Recognition of a bacterial transglutaminase superfamily protein by a nanobody

The target is a transglutaminase superfamily protein from Thermosporothrix hazakensis, or possibly one domain of it. Its site combines helices, strands and loops, and offers both hydrophobic and charged side chains.

Target sequence: MTGYLSHEEALPAVTPLQRGKALLVTAQVLLRLHLLRLRRDAAKEWQYVHRCLDMPHNRMLLEHLSPEKLFRFLRHELLWCQLVTQCIMPHALCLERSLAFCVYLQTLGVPAQMVIGRNLFGKLDEYPFHAWVEVAGIVGNDIAEVQTGYAVVERIP

The binder is a 125-residue nanobody, starting from this sequence: DVQLVESGGGLVQPGGSLRLSCAASGRTFSTATMGWFRQAPGKEREFVVAISWSGRTHDAVSLEGRFTISRDNAKNTVYLQINSLRPEDTAVYYCASIDLVYGPDGSGNEFKDYWGQGTLVTVSS

A model of the two together, with the target as the first chain:
């Protein structure tokens, strides 16, 4: 039920300096992930993913946004994050893209979590895992149906 | 490869408690996410609870906190404590290991899961 309160609250403003920092930190994380990948040690990569993601100390004030406005904010910022991801890691899969977006958002002060899900219903598809990003229960970089199509097996942080 | 062996299943009365164990062998235990799933007769397999290599836990909200996971890295063993057992908890319980591996062509990372054979928990009605 969002119709009556829709569209009156301002979206959070992200200054060019804030966005530049988020893009830079995201690029640095992806470059370090790439360098770790050259060592071919998946366990160290997984540990690095966990270390990259932390809840921000200076949180952006999101509690006043309707779910619709939060979704629009997240989709707008996703476009910026996708640009840096495409430059640094053009063949990034759902895990790398979700790590990038989660780092990007956390650098802006958004309390984002990376979520790992396991598809429990079918095995028509050989690979049953998926990764996405959530903020306050809103999926930022995928369709909302991932929340019901997958059992959540990990949240980071 | 990882091998997982569950134990501790059996017949219990409603309101009782049970502790399941999962002994893991293989190179990836210390960095794997370990989890418990269950499948009741005629139902789809469902997630119960998981614990990351760092000790963070995540459980299914519908289970109301009655299921607690822990791990003992020295023994390569994961435990599931089930409290306040109900008849609807009757199921085969599976231990699973979820680890990050490189894809077949080495181009990226992907998750791989390993499963035990399951242990039956029956709660008498």
């Amino acid at each position: 039920m969002t119709g009556y309160l829709s569209h009156e609250e301002a979206l959070p403003a992200v200054t060019p300096l804030q966005r530049g920092k988020a893009l830079l930190v995201t690029a640095q994380v992806l470059l370090r992930l790439h360098l770790l990948r050259l060592r071919r040690d998946a366990a160290k990569e997984w540990q690095y993913v966990h270390r990259c993601l932390d809840m921000p100390h200076n949180r952006m004030l999101l509690e006043h946004l309707s779910p619709e406005k939060l979704f629009r904010f997240l989709r707008h910022e996703l476009l910026w994050c996708q640009l840096v991801t495409q430059c640094i890691m053009p063949h990034a899969l759902c895990l790398e893209r979700s790590l990038a977006f989660c780092v990007y958002l956390q650098t802006l002060g958004v309390p984002a979590q990376m979520v790992i899900g396991r598809n429990l219903f079918g095995k028509l598809d050989e690979y049953p895992f998926h990764a996405w990003v959530e903020v306050a229960g809103i999926v930022g970089n995928d369709i909302a149906e991932v929340q019901t199509g997958y059992a959540v097996v990990e949240r980071i942080p | 490869d990882v091998q997982l062996v569950e134990s501790g299943g059996g017949l219990v009365q409603p309101g009782g408690s049970l502790r399941l164990s999962c002994a893991a062998s293989g190179r990836t235990f210390s960095t794997a996410t370990m989890g418990w799933f269950r499948q009741a007769p005629g139902k789809e397999r469902e997630f119960v609870v998981a614990i990351s290599w760092s000790g963070r836990t995540h459980d299914a909200v519908s289970l109301e906190g009655r299921f607690t996971i822990s791990r003992d890295n020295a023994k390569n063993t994961v435990y599931l404590q089930i409290n306040s057992l109900r008849p609807e908890d009757t199921a085969v319980y599976y231990c699973a290991s979820i680890d990050l591996v490189y894809g077949p062509d080495g181009s990226g990372n992907e998750f791989k899961d390993y499963w035990g054979q399951g242990t039956l928990v029956t709660v008498s009605s």

Residues are numbered sequentially along each chain, not by an antibody convention. Binding has not been measured, and every structure and outcome here is a computed prediction.

At the outset, the binder's CDR3 loop lies across the target's helical residues Arg37, Glu45, Trp46 and Leu95 and extends to Arg118 and Phe129 on its strands. CDR1, CDR2 and part of the framework meet the target around Gln47, His50 and the stretch from Ala151 to Pro157. Each variant is built on the best design so far, the incumbent, and compared with it.

The first variant changes two CDR3 residues, Leu100 to Tyr and Asp113 to Asn. The leucine rests on the target's Trp46 and Leu95, while the aspartate lies against Phe129 and forms a salt bridge with Arg118. Relative to the incumbent, the pair is predicted to disfavor complex formation. Tyr100 adds contact with the target's Ala42 and Glu45, hydrogen bonding to the latter, but Asn113 reduces the salt bridge to a hydrogen bond, and the binder's Phe111 loses its backbone hydrogen bond to the target's Tyr127. The missing charge is a plausible cost, though the two mutations cannot be separated.

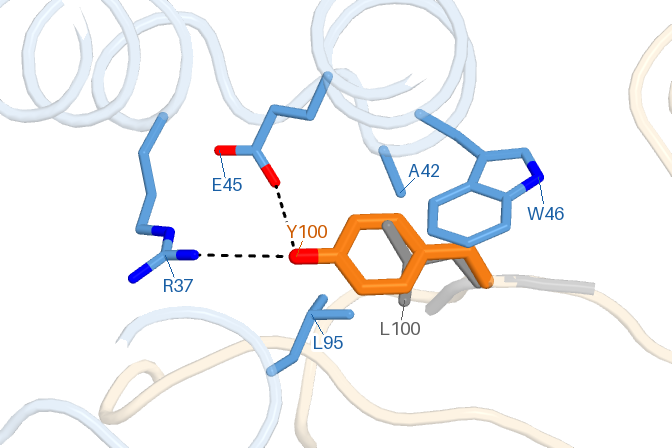
Leu100 to Tyr beside the target's Ala42, Glu45, Trp46 and Leu95, with the old side chain gray, the new one orange and target residues blue. Throughout, dashed lines are the polar contacts of just the one model drawn; the text goes by what most predictions agree on, which may be fewer bonds.

The next mutation, Asp113 to Glu, lengthens that same partner of the target's Arg118. With it, the binder likely ranks alongside the incumbent, which stays. Glutamate keeps both the salt bridge and the contact with Phe129, suggesting that either acid can serve.

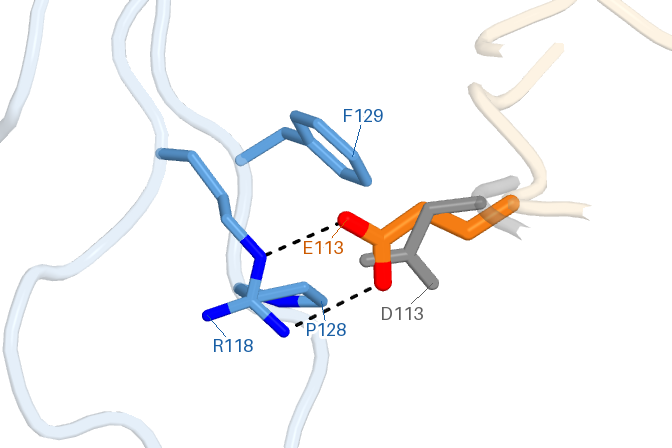
Asp113 to Glu with the target's Arg118, Pro128 and Phe129.

Also in CDR3, Asn109 to Tyr is paired with Phe111 to Ser. The asparagine hydrogen bonds to the target's Glu45, and the phenylalanine sits among Trp46, Leu95, Ile116 and Phe129. The computed verdict is strongly destabilizing for binding. No reliable pose emerges. Serine would leave that hydrophobic pocket largely empty, although the tyrosine may contribute to the loss.

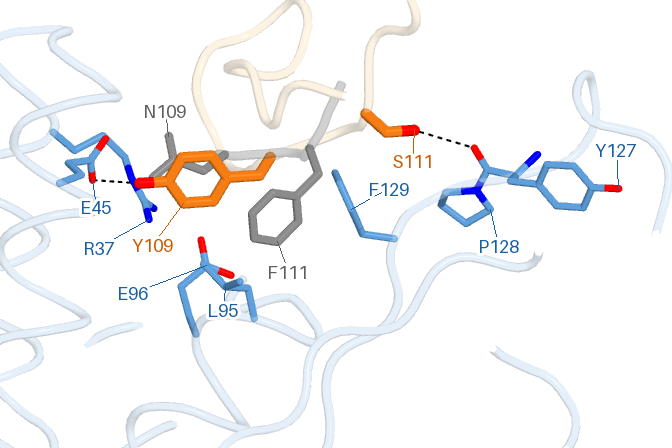
Asn109 to Tyr and Phe111 to Ser near the target's Glu45, Leu95, Tyr127 and Phe129.

Phe111 to Tyr adds a hydroxyl to the ring in that pocket, and comes with Asp113 to Glu opposite the target's Arg118. Against the incumbent, this combination is predicted to disfavor the complex heavily, and the binder cannot be placed with confidence. Since Glu113 alone is tolerated, suspicion falls on Tyr111, whose hydroxyl may find neither room nor a polar partner.

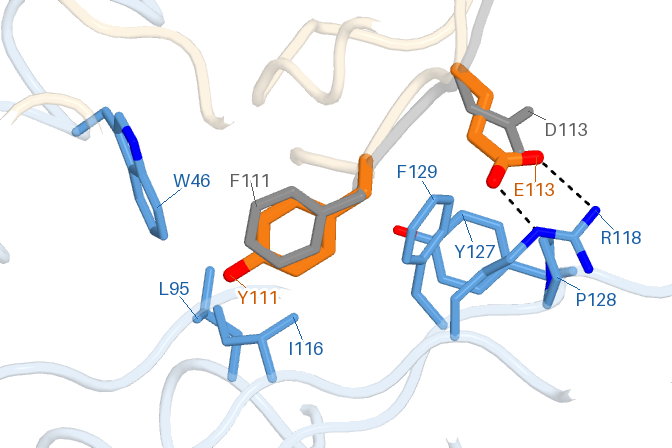
Phe111 to Tyr and Asp113 to Glu with the target's Trp46, Leu95, Ile116, Arg118 and Phe129.

Thr33 to Arg in CDR1 accompanies Tyr102 to His in CDR3. The threonine hydrogen bonds to the target's Glu154. The tyrosine lies against Arg37 and Arg40, hydrogen bonding to Glu45 and to the backbone of Arg37 and Asp41. With both mutations, the binder is expected to rank below the incumbent. Its pose is uncertain, and this variant alone cannot say which change is responsible.

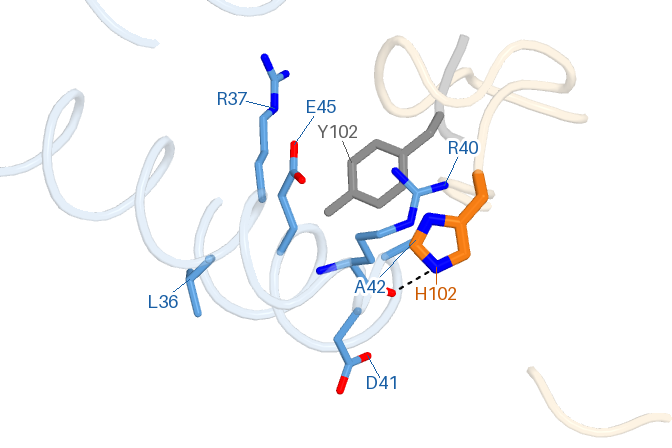
Tyr102 to His near the target's Arg37, Arg40, Asp41 and Glu45.

Ser52 to Tyr alters a CDR2 residue that only grazes the target's His50 and Glu154. The prediction classes it as severely destabilizing for binding, with no dependable pose. A lightly touching residue need not have free space around it, and the ring probably crowds the place where CDR2 meets the target.

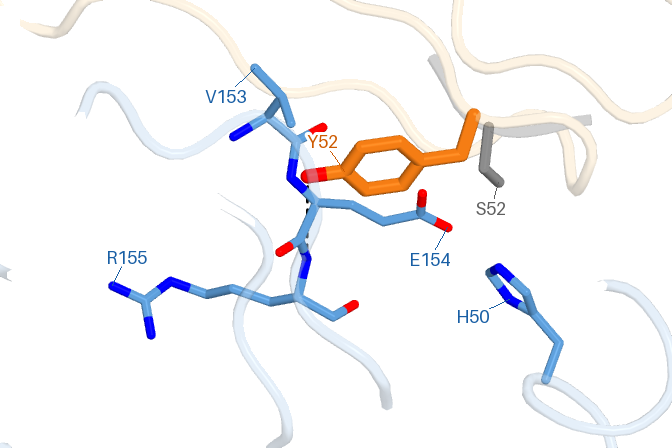
Ser52 to Tyr beside the target's His50, Val153, Glu154 and Arg155.

Leu100 to Met exchanges the branched side chain on the target's Trp46 and Leu95 for an unbranched one. In the model, it seems to favor complex formation, and the variant becomes the incumbent. Met100 keeps both contacts and reaches the target's Glu45, while the binder's Tyr102 gains a hydrogen bond to the backbone of Ala42. A longer, flexible hydrophobic chain may cover this helical surface more fully.

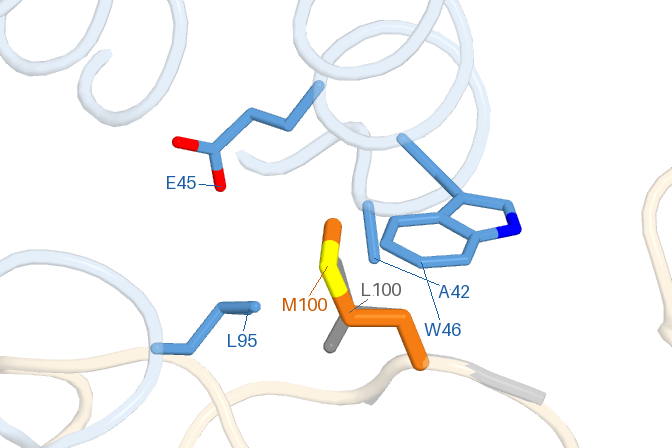
Leu100 to Met with the target's Ala42, Glu45, Trp46 and Leu95.

In CDR2, Ser52 to Trp is combined with Arg56 to Asn. The serine skims the target's His50 and Glu154, and the arginine leans on Pro157. The resulting binder likely ranks far below the incumbent. Its placement is unresolved. Crowding at position 52 would fit the tyrosine result, though shortening Arg56 could also matter.

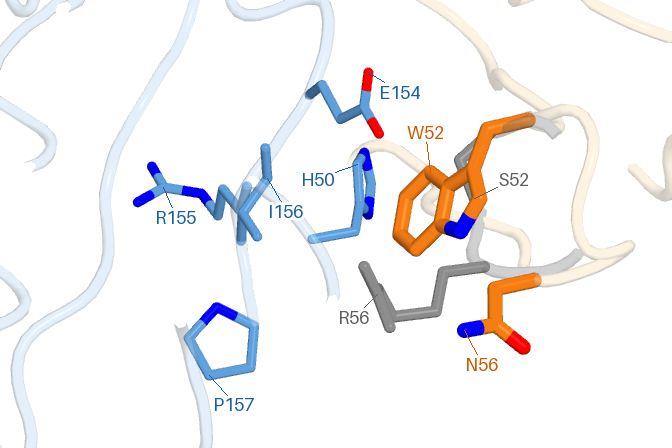
Ser52 to Trp and Arg56 to Asn near the target's His50, Glu154 and Pro157.

Tyr102 to His now appears alone. In this incumbent, the tyrosine contacts the target's Arg37, Arg40 and Ala42, and hydrogen bonds to Glu45 and the backbone of Asp41 and Ala42. The computed verdict is neutral for binding, and the tyrosine stays. Histidine retains only the contacts with Arg40 and Ala42, so the hydrogen bonds apparently bring little net benefit. This also points to Arg33 as the likelier liability in the earlier pair.

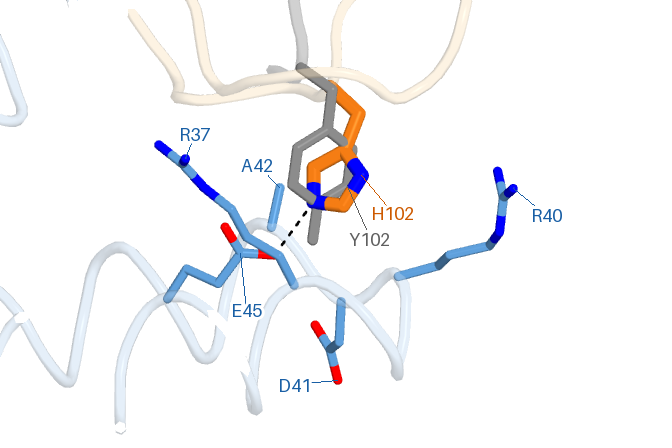
Tyr102 to His with the target's Arg37, Arg40, Asp41, Ala42 and Glu45.

His58 to Asn in CDR2 comes with Ser107 to Arg in CDR3. The histidine touches the target's Val152 and Val153 and hydrogen bonds to the Val152 backbone, while the serine's backbone hydrogen bonds to Arg37. Relative to the incumbent, the pair is predicted to favor the complex, and both mutations are carried forward. Asn58 preserves its hydrogen bond with less bulk, and the binder's framework Phe47 gains contact with the target's Val152. Arg107 merely brushes the target's His91. A closer fit along the strand is possible, but the contacts do not clearly explain the gain or assign it to either mutation.

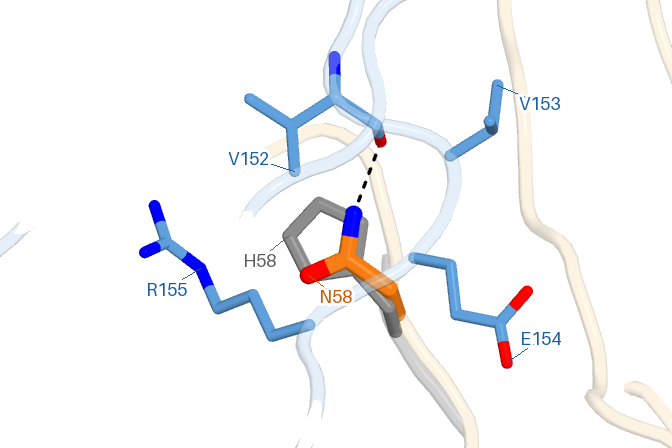
His58 to Asn along the target's Val152, Val153, Glu154 and Arg155.

Asn109 to Tyr is then made singly, replacing the small amide that bonds to the target's Glu45. With it, the binder likely ranks below the incumbent. Yet the ring touches the target's Leu33, Arg37, Glu45, Leu95 and Glu96, with hydrogen bonds to Arg37 and Glu45. The binder's Tyr102 loses its bond to the Ala42 backbone, hinting that the extra bulk unsettles the loop. A longer list of contacts does not guarantee a better fit.

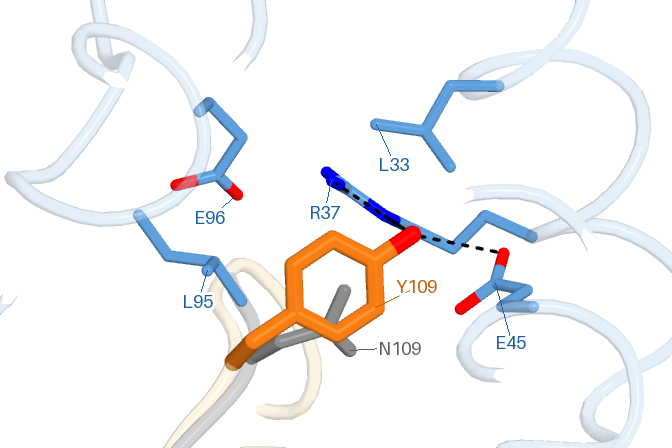
Asn109 to Tyr among the target's Leu33, Arg37, Glu45, Leu95 and Glu96.

Thr33 to Arg and Asn109 to Tyr together replace the hydrogen bond partners of the target's Glu154 and Glu45. This variant is predicted to be strongly destabilizing for binding and has no trustworthy pose. The drop exceeds that of Tyr109 alone, again implicating Arg33. Although its charge complements Glu154, arginine may be too long for the space that threonine occupies.

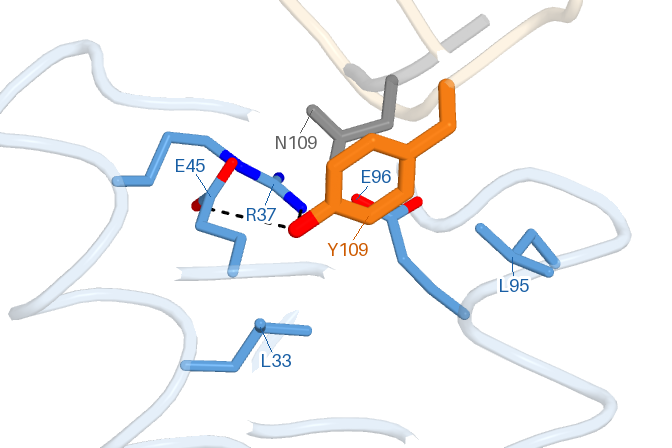
Asn109 to Tyr, one of the paired mutations, near the target's Arg37, Glu45, Leu95 and Glu96.

Gly108 to Ser is joined with Phe111 to Asn. The glycine sits at the fringe of the target's Arg37, Leu93 and Glu96, and the phenylalanine fills the pocket between Trp46 and Phe129. Compared with the incumbent, the modelled complex is greatly disfavored and its geometry uncertain. A polar amide is probably a poor filler for that pocket, though losing the glycine may also restrict the loop.

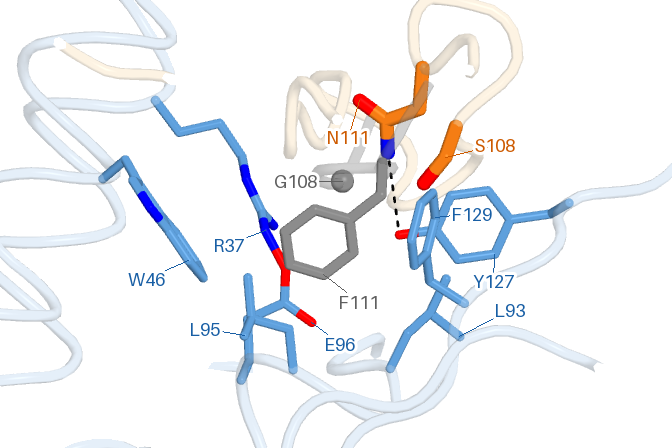
Phe111 to Asn and Gly108 to Ser with the target's Arg37, Trp46, Leu93, Leu95 and Phe129.

Met100 to Phe and Tyr102 to Pro change neighboring CDR3 positions. The methionine lies on the target's Trp46 and Leu95, and the tyrosine makes its contacts and hydrogen bonds between Arg37 and Glu45. With these mutations, the binder likely ranks above the incumbent and takes its place. Phe100 spans the target's Ala42, Glu45, Trp46 and Leu95, and the binder's Asn109 settles against Ala42 and Glu45. Pro102 hardly reaches Arg40 and Ala42. The ring may supply broader packing and the proline a stiffer loop, but their shares are unknown.

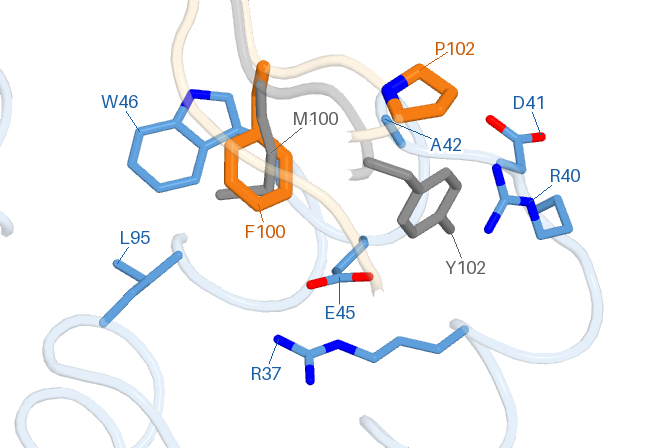
Met100 to Phe and Tyr102 to Pro with the target's Arg40, Ala42, Glu45, Trp46 and Leu95.

Ile98 to Trp and Asp113 to Met follow, both in CDR3. The isoleucine touches the target's Phe129 and Val153, and the aspartate pairs with Arg118. The computed verdict is heavily destabilizing for binding. No convincing pose is found. Tryptophan may overfill its space and methionine cannot form the salt bridge, so either could account for the result.

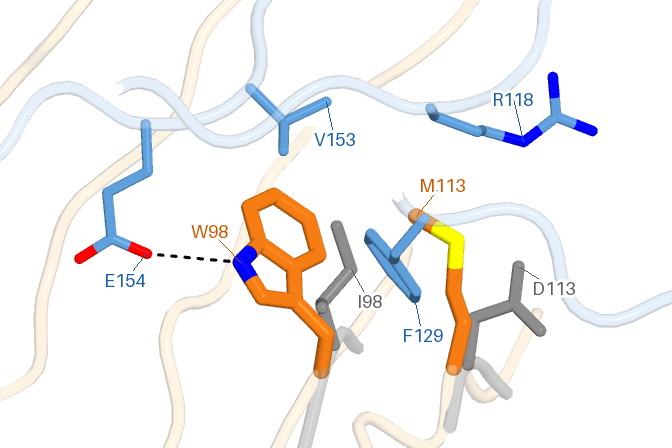
Ile98 to Trp and Asp113 to Met near the target's Arg118, Phe129 and Val153.

Asn58 to Ser shortens the residue bonded to the target's Val152 backbone, while Phe111 to Thr changes the occupant of the hydrophobic pocket. Relative to the incumbent, the pair is predicted to disfavor complex formation sharply, leaving the pose in doubt. Ser58 may play a part, but the loss resembles that of every other variant lacking Phe111.

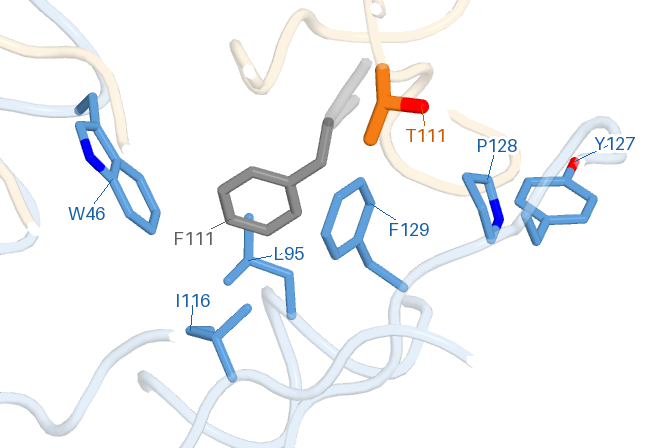
Phe111 to Thr with the target's Trp46, Leu95, Ile116 and Phe129.

Gly106 to Ser adds a side chain where the CDR3 backbone hydrogen bonds to the target's Arg40. This binder is expected to rank level with the incumbent, so the glycine remains. Serine loses the bond and makes only glancing contact with Arg40, which suggests that this edge of the interface contributes little.

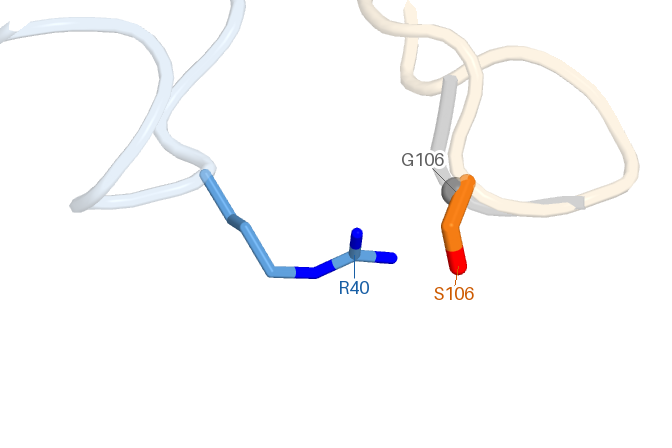
Gly106 to Ser beside the target's Arg40.

Phe100 to Leu restores the original residue where the ring covers the target's Ala42, Glu45, Trp46 and Leu95. The mutation is predicted to be destabilizing for binding, and the phenylalanine stays. Leucine keeps the other contacts but no longer reaches Ala42. This isolates an advantage of phenylalanine over leucine, probably from wider coverage, without settling what Pro102 adds.

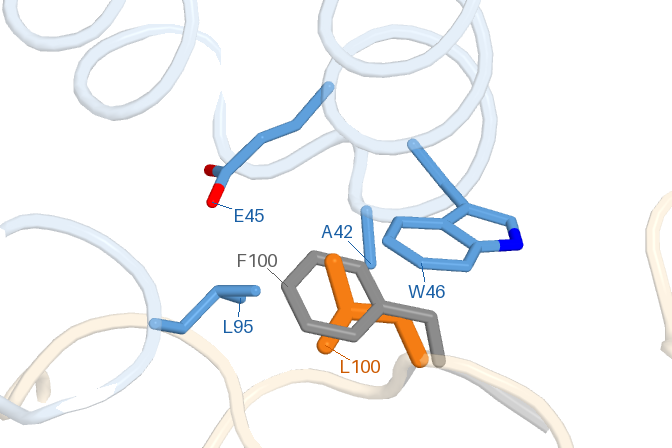
Phe100 to Leu with the target's Ala42, Glu45, Trp46 and Leu95.

The best design overall carries His58 to Asn, Leu100 to Phe, Tyr102 to Pro and Ser107 to Arg. It is predicted to bind far better than the starting nanobody, and its interface is modelled with confidence.

Final sequence: DVQLVESGGGLVQPGGSLRLSCAASGRTFSTATMGWFRQAPGKEREFVVAISWSGRTNDAVSLEGRFTISRDNAKNTVYLQINSLRPEDTAVYYCASIDFVPGPDGRGNEFKDYWGQGTLVTVSS

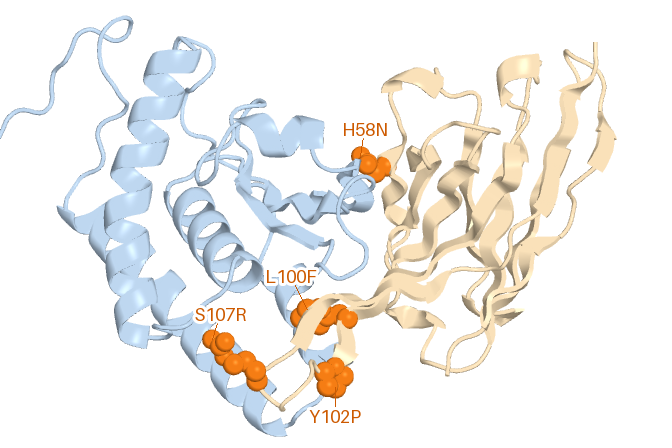
The whole final complex, with the target pale blue, the binder pale orange and side chains that differ from the start as orange spheres.

For this target, the predictions favor a hydrophobic center supplied by CDR3. The binder's Phe111 fills the pocket formed by the target's Trp46, Leu95, Ile116 and Phe129. Every variant replacing it fares far worse, even with tyrosine, although each carries a second mutation. Position 100 favors a broad nonpolar side chain over the target's Trp46 and Leu95, with methionine and phenylalanine each outranking leucine. The binder's Ile98, never changed alone, extends this packing to the target's Phe129 and Val153.

Around that center, the predictions favor compact polar residues on the binder: aspartate or glutamate at 113 for the target's Arg118, Asn109 for Glu45, Thr33 for Glu154 and Asn58 for the Val152 backbone. The binder's Trp53 rests on the target's Gln47 and His50, but its importance is untested. Binder positions 102 and 106 appear tolerant of change. The substitutions to avoid are large rings at 52, tyrosine at 109, polar replacements at 111 and, less certainly, arginine at 33 or loss of the negative charge at 113.